# Mutating a nanobody against a bacterial cyclophilin-like protein

## The starting design

The starting design was a nanobody (VHH) modelled against several strands and neighbouring loops of a bacterial cyclophilin-like domain-containing protein. All structures and changes in binding described here were computed, and none was measured at the bench.

Target sequence: MKDIILHIGDRKIPAVLNDTVAAKDFETRLPFHTAGYDSGIDYCCTAKEGKSDPNERQAGWKNGDINLAGGWFALLYAGEEGSKAYEDLMIIGRLEDVNDLKGLPKAIEITVTAAD

Starting nanobody: QWQLVESGGGLVQAGGSLRLSCTASGFTGTIILTGWYRQTAGNEREWVAFIASDGYIDYADSVKGRFTISRDNAKNTVYLQMNSLKPEDTAVYYCATLENDENVEWSWGQGTPVTVSS

Folding the sequences together gives this model.
Amino acid sequence: MKDIILHIGDRKIPAVLNDTVAAKDFETRLPFHTAGYDSGIDYCCTAKEGKSDPNERQAGWKNGDINLAGGWFALLYAGEEGSKAYEDLMIIGRLEDVNDLKGLPKAIEITVTAAD
Amino acid sequence: QWQLVESGGGLVQAGGSLRLSCTASGFTGTIILTGWYRQTAGNEREWVAFIASDGYIDYADSVKGRFTISRDNAKNTVYLQMNSLKPEDTAVYYCATLENDENVEWSWGQGTPVTVSS
């Protein structure tokens, strides 16, 4: 498990990477810069896929999960009740508090750093 | 080298229509999202609409049912059809894009002014 910070504007939002192959690979890419938008269920930001273990992919999410798959780095904040319809997620971590995303603009830029 | 150019702004009476265009040129990556924002003097830019390469479309509540965003891939152009215009729609309208590349950030056009008179 690795503590990280999402820097969005003046906000510093704490999150934690899990121990998946994809999360370990993502850790090697820090500091990571991306941009995206609020879809109504996540902030989906563009991101190249890295190394992953197909056995660690899953259907569905819990609100607060961070997904890195399909060309997206996604901060999933809603929609978990219907999320099983999404079958090819790669969850790499979680936000400590999804409410830290409240009040962010429709379009965002993110820098992800290790927490020291 | 690369740029976004907005056009189609102008003066129109309330209840009228305008179509804004946003043409992208010189981009080397794939544009994944194009949006429209608007700004009045002394205020922050307000989001209006998005259209994504995967077909995602969304609108701000204040314009739903009156504005329609669309794309012509052959012309590399995104349109904003603005119907039933109100004086409250008076603003400078900006186009914004998001590319899929290594060092991602939003790109903005110069803006096209729209004035809706009562």

Residues are numbered sequentially along each chain, without an antibody numbering scheme.

From the binder's CDR1 loop, Ile32 rested on target Trp72 and Leu33 on target Tyr37. Phe50 and Tyr56 of CDR2 also gathered around that tyrosine. Target Lys106 lay against binder Trp47 and Phe50, with a hydrogen bond to Tyr56 and a salt bridge to Asp58.

In CDR3, Leu98 met target Ala35, Asn100 hydrogen-bonded to target Thr46, and Glu102 leaned on target Lys48. Binder Val104 covered target Thr34, Ala35 and Thr46, while Glu105 sat near the like charge of target Glu109. Binder Trp106 lay on target Ala107 and Glu109, hydrogen-bonding to the backbone of Ile108 and, through its own backbone, to Glu109.

Each round mutated the best design so far, called the baseline.

## Round 1: Leu33→Val/Asp101→Tyr

As I read the prediction, Leu33→Val/Asp101→Tyr was a gain for binding. The smaller Val33 kept CDR1 against target Tyr37. In CDR3, Asp101 had lacked a stable partner, whereas Tyr101 made a backbone hydrogen bond to target Thr46 and lay against Lys48, whose long aliphatic stem suits an aromatic ring. Binder Tyr56 also bonded to the backbone of target Asp38, and Trp106 settled onto target Gly36 and Tyr37. The two mutations could not be credited separately, and both were carried forward.

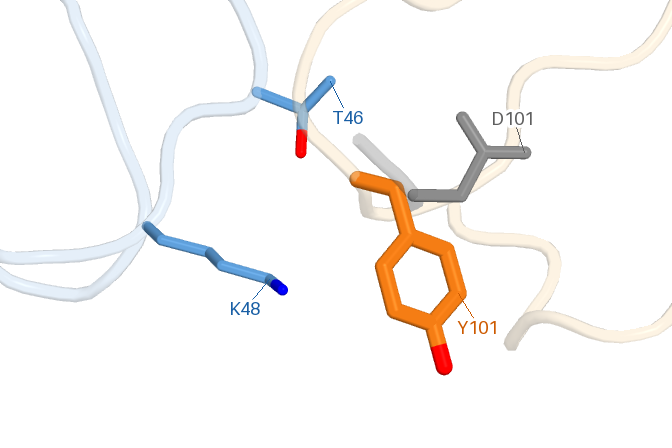
Asp101→Tyr, with the old side chain in gray, the new one in orange, and target Thr46 and Lys48 in blue. In every panel, a dashed line is a polar contact in that particular model; the description keeps to bonds found in a majority of the models.

## Round 2: Glu99→Gln/Asn103→Tyr

The Glu99→Gln/Asn103→Tyr mutant was expected to bind less avidly than the baseline. The original CDR3 residues only grazed target Thr46 and His33, respectively, and neither replacement found a lasting contact. Binder Asn100 lost its bond to target Thr46, and Tyr101 left target Lys48, suggesting that these peripheral positions helped shape the loop. The pair was dropped.

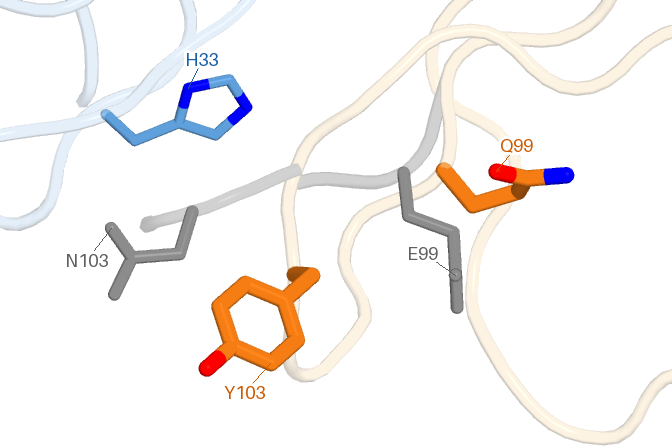
Asn103→Tyr and Glu99→Gln, shown with target His33.

## Round 3: Phe50→Leu

With Phe50→Leu in place, predicted binding stayed about level. Leucine preserved this CDR2 position's hydrophobic contact with target Tyr37 but gave up target Lys106. Binder Tyr56 switched its hydrogen bond from the backbone of target Asp38 to that of Ser39, and Asn100 let go of target Thr46. A ring at position 50 thus seemed dispensable, though the baseline kept Phe50.

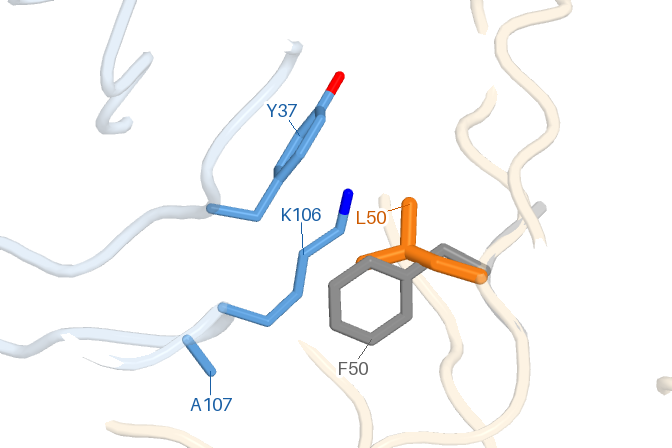
Phe50→Leu, shown with target Tyr37, Lys106 and Ala107.

## Round 4: Asn100→Gln/Val104→Phe/Trp106→Val

After Asn100→Gln/Val104→Phe/Trp106→Val, computed affinity was far lower, and the binder could not be placed reliably. In the baseline, Asn100 bonded to target Thr46, Val104 sat on target Ala35 and Thr46, and Trp106 spread over target Gly36, Tyr37 and Ala107. Valine cannot supply tryptophan's broad face or ring NH, and phenylalanine may have crowded position 104, but no single cause was isolated. All three were discarded.

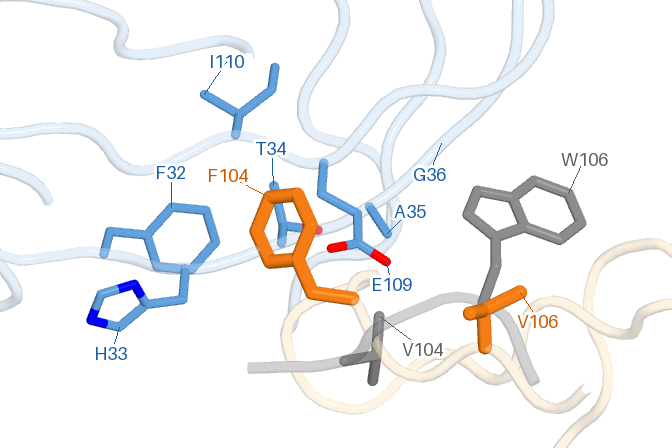
Trp106→Val and Val104→Phe laid onto the earlier design's pose, with target residues including Thr34, Ala35, Gly36 and Glu109.

## Round 5: Leu98→Lys/Val104→Phe

The binder was changed by Leu98→Lys/Val104→Phe, and severe impairment of predicted binding followed. Both original CDR3 side chains had touched target Ala35, but the variant had no dependable placement from which to read new contacts. A charge beside that nonpolar spot, an oversized ring, or both could have been responsible. Phe104 was now suspect twice over, though untested alone. Neither mutation was kept.

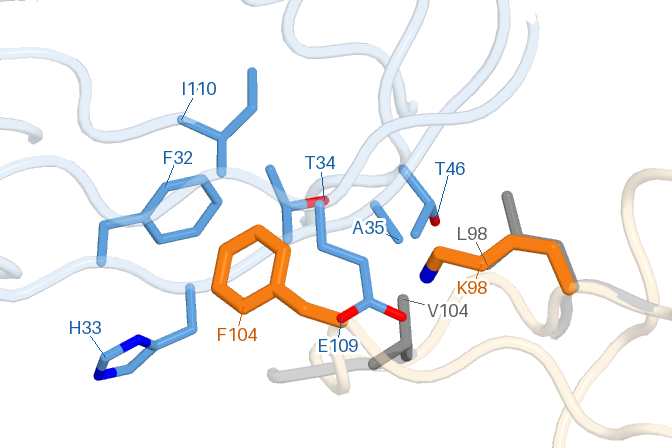
Val104→Phe and Leu98→Lys laid onto the earlier design's pose, with target residues including Thr34, Ala35 and Thr46.

## Round 6: Val104→Pro

The binder with Val104→Pro was predicted to outbind the baseline. Valine had rested on target Ala35 and Thr46, whereas proline sat on target Thr34. Binder Tyr101 gained packing against target Thr46 as Asn100 lost its bond there, and binder Glu105 no longer lay close to target Glu109. Proline restricts the backbone, so it may have reshaped CDR3 in a way that eased the charge repulsion. Pro104 entered the baseline.

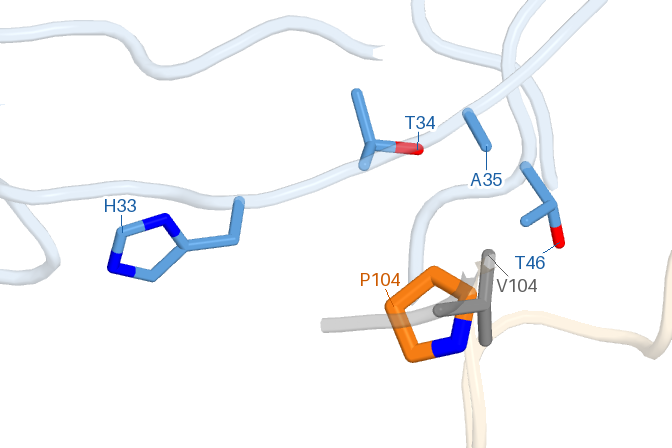
Val104→Pro, shown with target His33, Thr34, Ala35 and Thr46.

## Round 7: Ile32→Leu/Val33→Leu/Thr34→Ala

To my eye, Ile32→Leu/Val33→Leu/Thr34→Ala was a large loss for modelled binding. In CDR1, residue 32 moved from target Trp72 to Thr46, residue 33 stayed on target Tyr37, and residue 34 had no regular partner before or after.

Effects reached CDR3, where Tyr101 lost its backbone bond to target Thr46, and Trp106 lost its bond to target Gly36 and its contact with Tyr37. Binder Leu98 gained target Thr46 and Glu102 formed a salt bridge with target Lys48, evidently without compensating. The baseline stood.

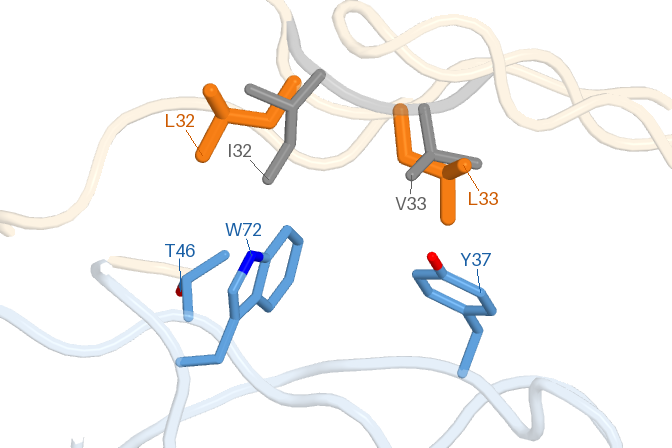
Ile32→Leu and Val33→Leu, shown with target Tyr37, Thr46 and Trp72.

## Round 8: Val33→Leu/Tyr56→Arg

The Val33→Leu/Tyr56→Arg mutant was expected to bind much less avidly than the baseline. Leu33 still met target Tyr37. In CDR2, however, Tyr56 had both lain against that ring and hydrogen-bonded to target Lys106, while arginine offered only a hydrogen bond to target Tyr37. Losing the aromatic contact plausibly contributed, and the pair was set aside.

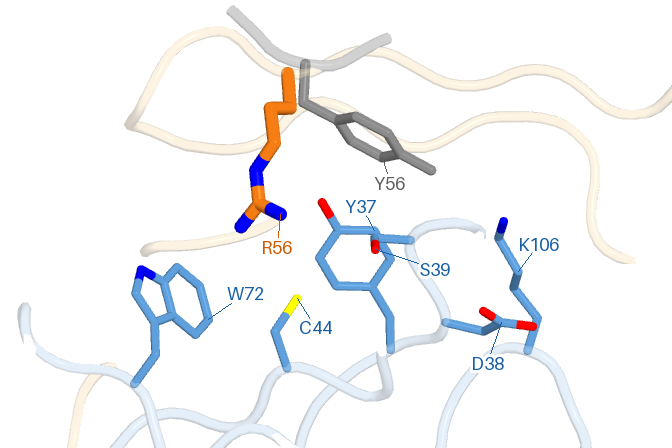
Tyr56→Arg, shown with target residues including Tyr37, Asp38, Ser39 and Lys106.

## Round 9: Ile32→Leu

With Ile32→Leu alone, computed binding held roughly level. Leucine rested on target Trp72 as its isomer had, and binder Leu98 picked up target Gly36. This tolerance pointed to the other CDR1 mutations, or their combination with this one, as the trouble in round 7. Ile32 was retained.

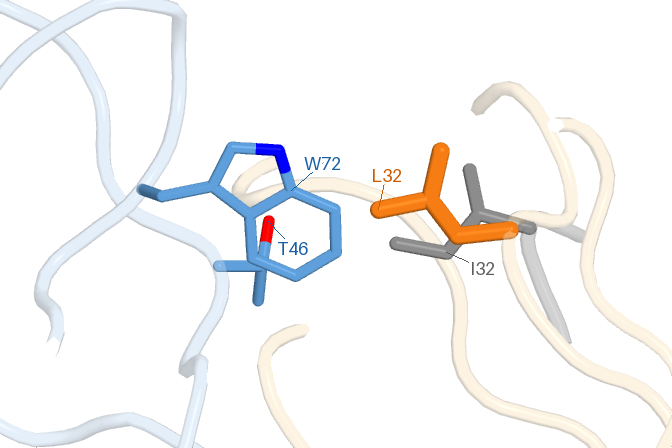
Ile32→Leu, shown with target Thr46 and Trp72.

## Round 10: Tyr56→Arg

After Tyr56→Arg alone, predicted affinity was lower. Arginine gave up tyrosine's contacts with target Tyr37 and Lys106 and merely brushed target Ser39. A flexible cation was probably a poor substitute for a ring beside a lysine. The loss was smaller than in round 8, implying that valine suited binder position 33 better than leucine, although both reached target Tyr37. Tyr56 stayed.

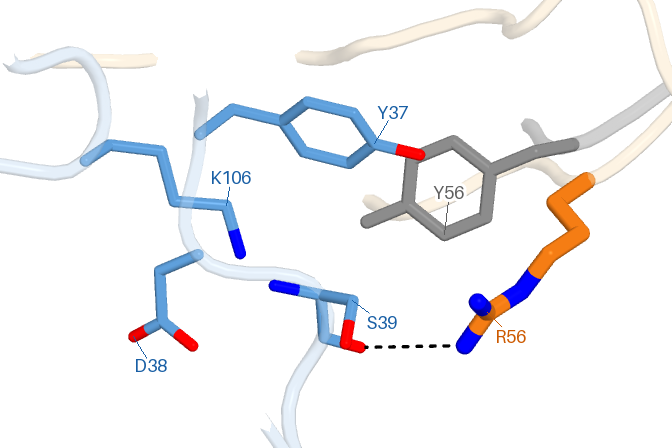
Tyr56→Arg, shown with target Tyr37, Asp38, Ser39 and Lys106.

## Round 11: Tyr101→Glu/Glu105→Leu

CDR3 was changed by Tyr101→Glu/Glu105→Leu, and the modelled result was impaired binding. Tyr101 had spanned target Thr46, Ala47 and Lys48, but glutamate held none of them steadily, despite the lysine's opposite charge. Leu105 packed against target Glu109, which Glu105 had only skimmed, and binder Ile32 and Pro104 gained target Thr46. These additions apparently could not replace the ring, and neither mutation was adopted.

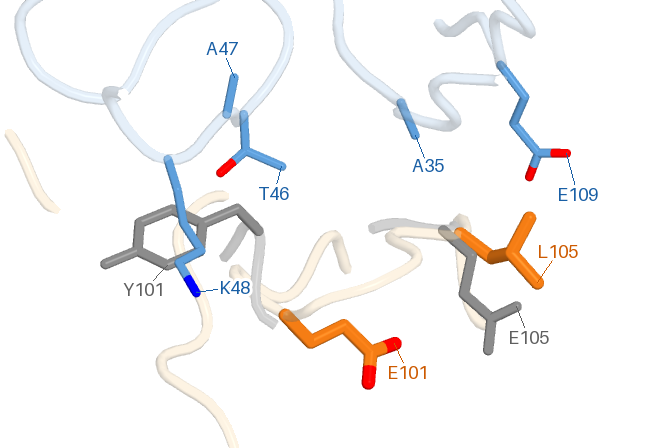
Tyr101→Glu and Glu105→Leu, shown with target Ala35, Thr46, Ala47, Lys48 and Glu109.

## Round 12: Ala52→Gln

The binder with Ala52→Gln underperformed the baseline in predicted binding. This CDR2 alanine had scarcely reached target Tyr37, whereas glutamine both pressed against it and hydrogen-bonded to it. Binder Tyr56, however, lost its packing on the same ring. The new contact seems to have displaced a more useful one, and Ala52 remained.

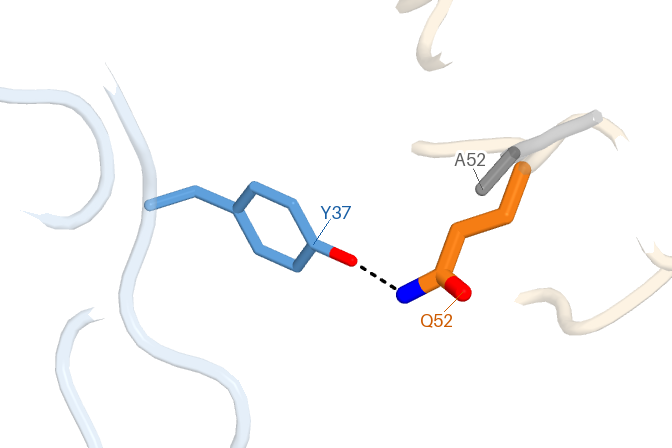
Ala52→Gln, shown with target Tyr37.

## Round 13: Val33→Asp/Tyr101→Arg

The way I see it, Val33→Asp/Tyr101→Arg was a heavy loss for predicted binding. No trustworthy arrangement of the complex emerged. Aspartate put a charge where valine had met target Tyr37, and arginine replaced the ring along target Thr46 to Lys48 with a charge that could repel the lysine. Either might have been damaging, and both were dropped.

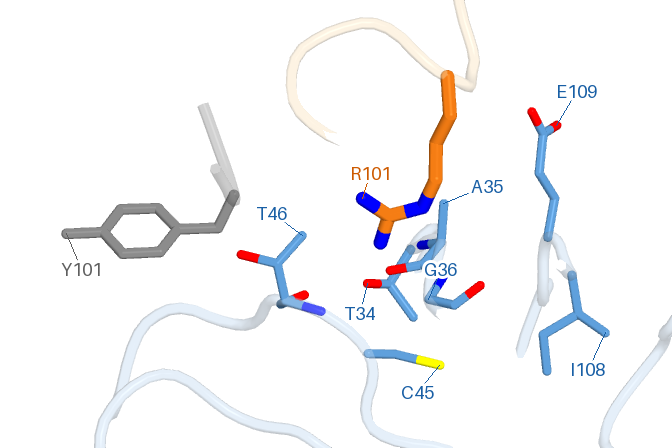
Tyr101→Arg laid onto the earlier design's pose, with target residues including Ala35, Gly36, Cys45 and Thr46.

## Round 14: Glu102→Asp/Pro104→Ala/Glu105→Lys

The Glu102→Asp/Pro104→Ala/Glu105→Lys mutant was expected to bind more avidly than the baseline. Glu102 had by now no consistent partner, but the shorter Asp102 formed a salt bridge with target Lys48. Ala104 kept proline's contact with target Thr34, and binder Ile32 gained target Thr46.

Lys105, like its predecessor, hardly touched target Ala35 and Glu109, although its positive charge may have suited the nearby acid. The individual contributions were unresolved, and all three mutations joined the baseline.

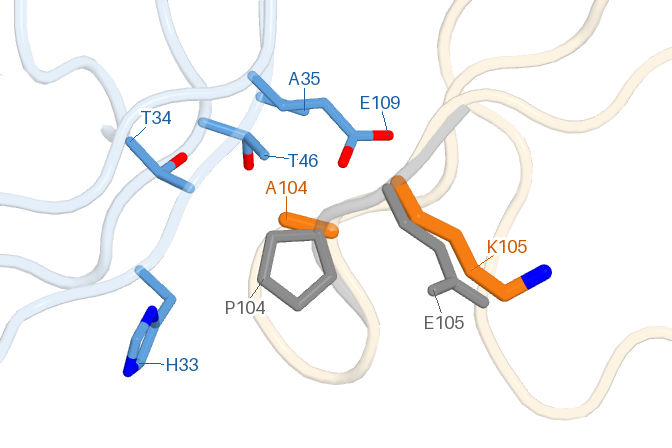
Pro104→Ala and Glu105→Lys, shown with target His33, Thr34, Ala35, Thr46 and Glu109.

## Round 15: Ile32→Val/Ala104→Val/Lys105→His

With Ile32→Val/Ala104→Val/Lys105→His in place, modelled binding fell sharply. Val32 kept target Trp72 but lost Thr46, and His105 remained marginal. Val104 extended beyond target Thr34 onto Ala35 and Thr46, while binder Tyr101 lost its backbone bond to Thr46 and its packing on target Thr46 and Ala47. Together with round 6, this suggested that valine at 104 competed with Tyr101 for room. None of the three was kept.

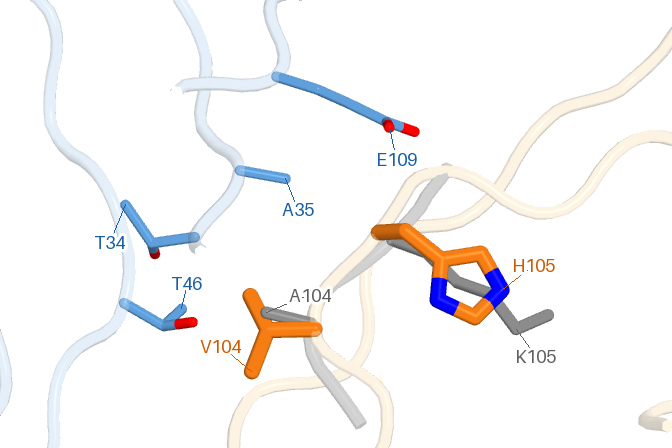
Ala104→Val and Lys105→His, shown with target Thr34, Ala35, Thr46 and Glu109.

## Round 16: Phe50→Val/Trp106→Phe

After Phe50→Val/Trp106→Phe, computed affinity was much lower. Val50 lost target Tyr37 and only just reached target Lys106. Binder Phe106 lay on target Ala35, Gly36 and Ala107 and kept its backbone bond to Glu109. Lacking tryptophan's ring NH, however, it lost the bonds to the backbone of target Gly36 and Ile108.

Binder Tyr101 also lost its packing along target Thr46 to Lys48. New contacts from Tyr56 to target Ser39 and from Lys105 to target Glu109 seemingly counted for less. The baseline was unchanged.

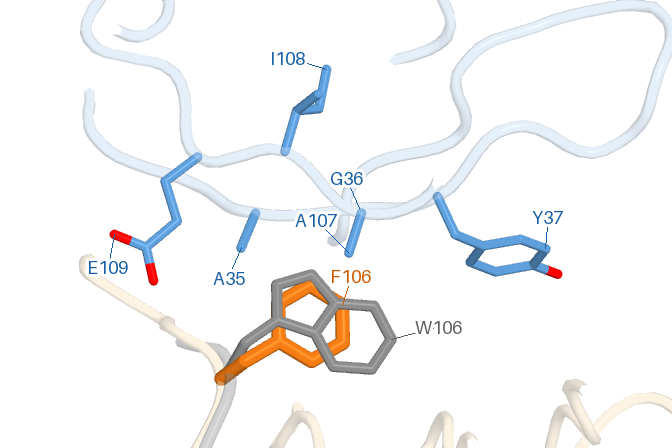
Trp106→Phe, shown with target Ala35, Gly36, Tyr37, Ala107, Ile108 and Glu109.

## Round 17: Tyr101→Asn

The binder received Tyr101→Asn, and a marked impairment of predicted binding followed. Asparagine only grazed target Thr46, forfeiting the backbone bond and the spread across Thr46, Ala47 and Lys48. Binder Asp102 added packing against target Lys48, but Ile32 left target Thr46 and Ala104 left target Thr34. This isolated mutation suggested that tyrosine both covered the target and steadied other contacts. Tyr101 was retained.

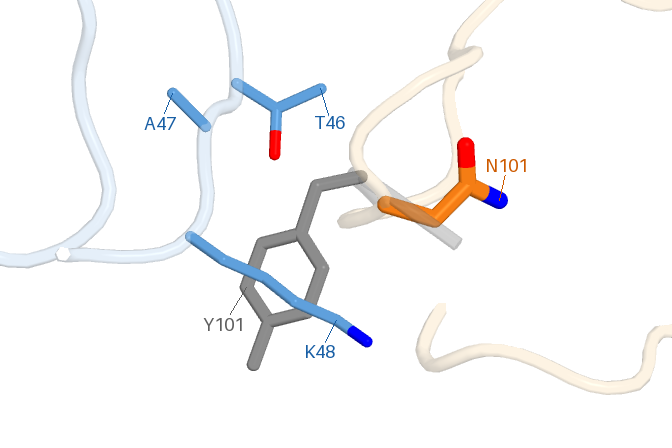
Tyr101→Asn, shown with target Thr46, Ala47 and Lys48.

## Round 18: Asn100→Tyr/Tyr101→Leu

The binder with Asn100→Tyr/Tyr101→Leu was predicted to fall far short of the baseline. Asn100, which was again bonded to target Thr46, gave way to a tyrosine without a stable partner. Leu101 made only glancing contact with target Thr46 and Ala47, although binder Leu98 gained Thr46. Apparently a hydrophobic replacement with a ring next door could not stand in for Tyr101. Both mutations were discarded.

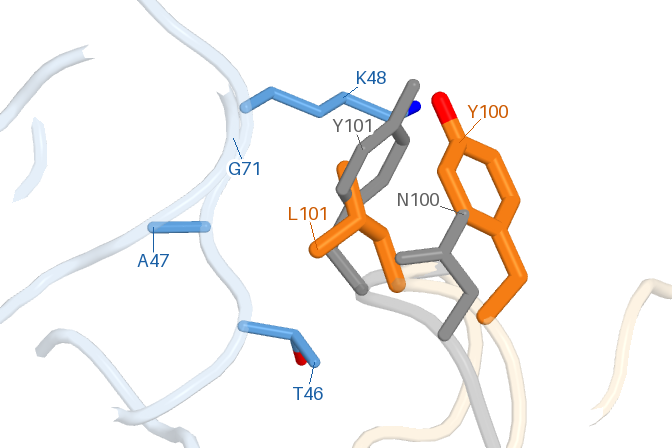
Tyr101→Leu and Asn100→Tyr, shown with target Thr46, Ala47, Lys48 and Gly71.

## Round 19: Phe50→His

On my reading, Phe50→His was a gain for computed binding. The smaller, more polar ring kept contact with target Tyr37 and Lys106. The binder's own Tyr37, a framework residue, now reached target Lys106 and Ala107, perhaps because histidine allowed a closer approach. Yet binder Ile32 left target Thr46 and Trp72, and Tyr56 came off target Tyr37, so the contacts did not fully explain the gain. His50 was carried forward.

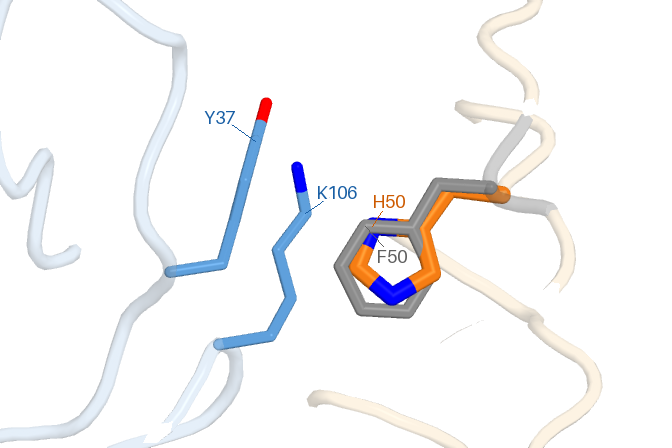
Phe50→His, shown with target Tyr37 and Lys106.

## The final design

The best design came from round 19 and carried Leu33→Val/Phe50→His/Asp101→Tyr/Glu102→Asp/Val104→Ala/Glu105→Lys. Its predicted binding was far better than that of the start, and its interface was modelled with confidence.

Final nanobody: QWQLVESGGGLVQAGGSLRLSCTASGFTGTIIVTGWYRQTAGNEREWVAHIASDGYIDYADSVKGRFTISRDNAKNTVYLQMNSLKPEDTAVYYCATLENYDNAKWSWGQGTPVTVSS

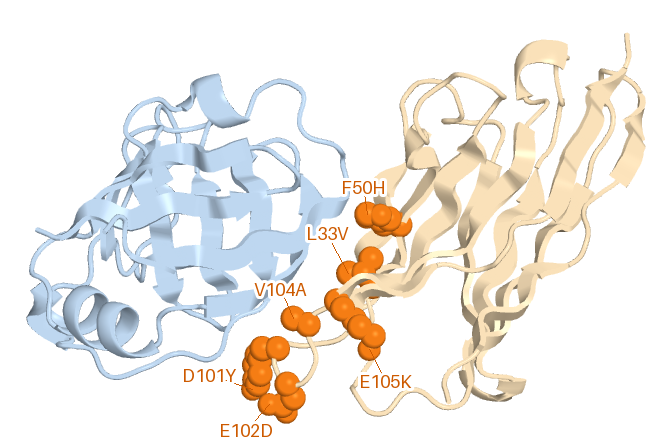
The whole final complex, with the target in pale blue, the binder in pale orange, and side chains that differ from the start as orange spheres.

## What this target wants from a binder

The predictions favored two aromatic anchors in CDR3. Binder Tyr101 lay along target Thr46, Ala47 and Lys48, and every variant that replaced it fared worse. Binder Trp106 combined broad packing with hydrogen bonds to the target's strand backbones, although it was only ever replaced alongside other mutations. Around these anchors, the favored loop had nonpolar Leu98, hydrogen-bonding Asn100, and a compact alanine or proline at 104 against target Thr34. Binder Asp102, paired with target Lys48, and Lys105 were favored as a set with Ala104.

Around target Tyr37 and Lys106, the predictions preferred a binder with small hydrophobic Val33, histidine at 50, small Ala52 and aromatic Tyr56, with framework Tyr37 and Trp47 lying against the lysine.

They disfavored arginine at binder position 56, glutamine at 52, and combinations that put charge at 33 or 98, put bulk at 104, or removed Trp106. Added contacts did not by themselves improve predicted binding, particularly when a neighbouring aromatic residue lost its place.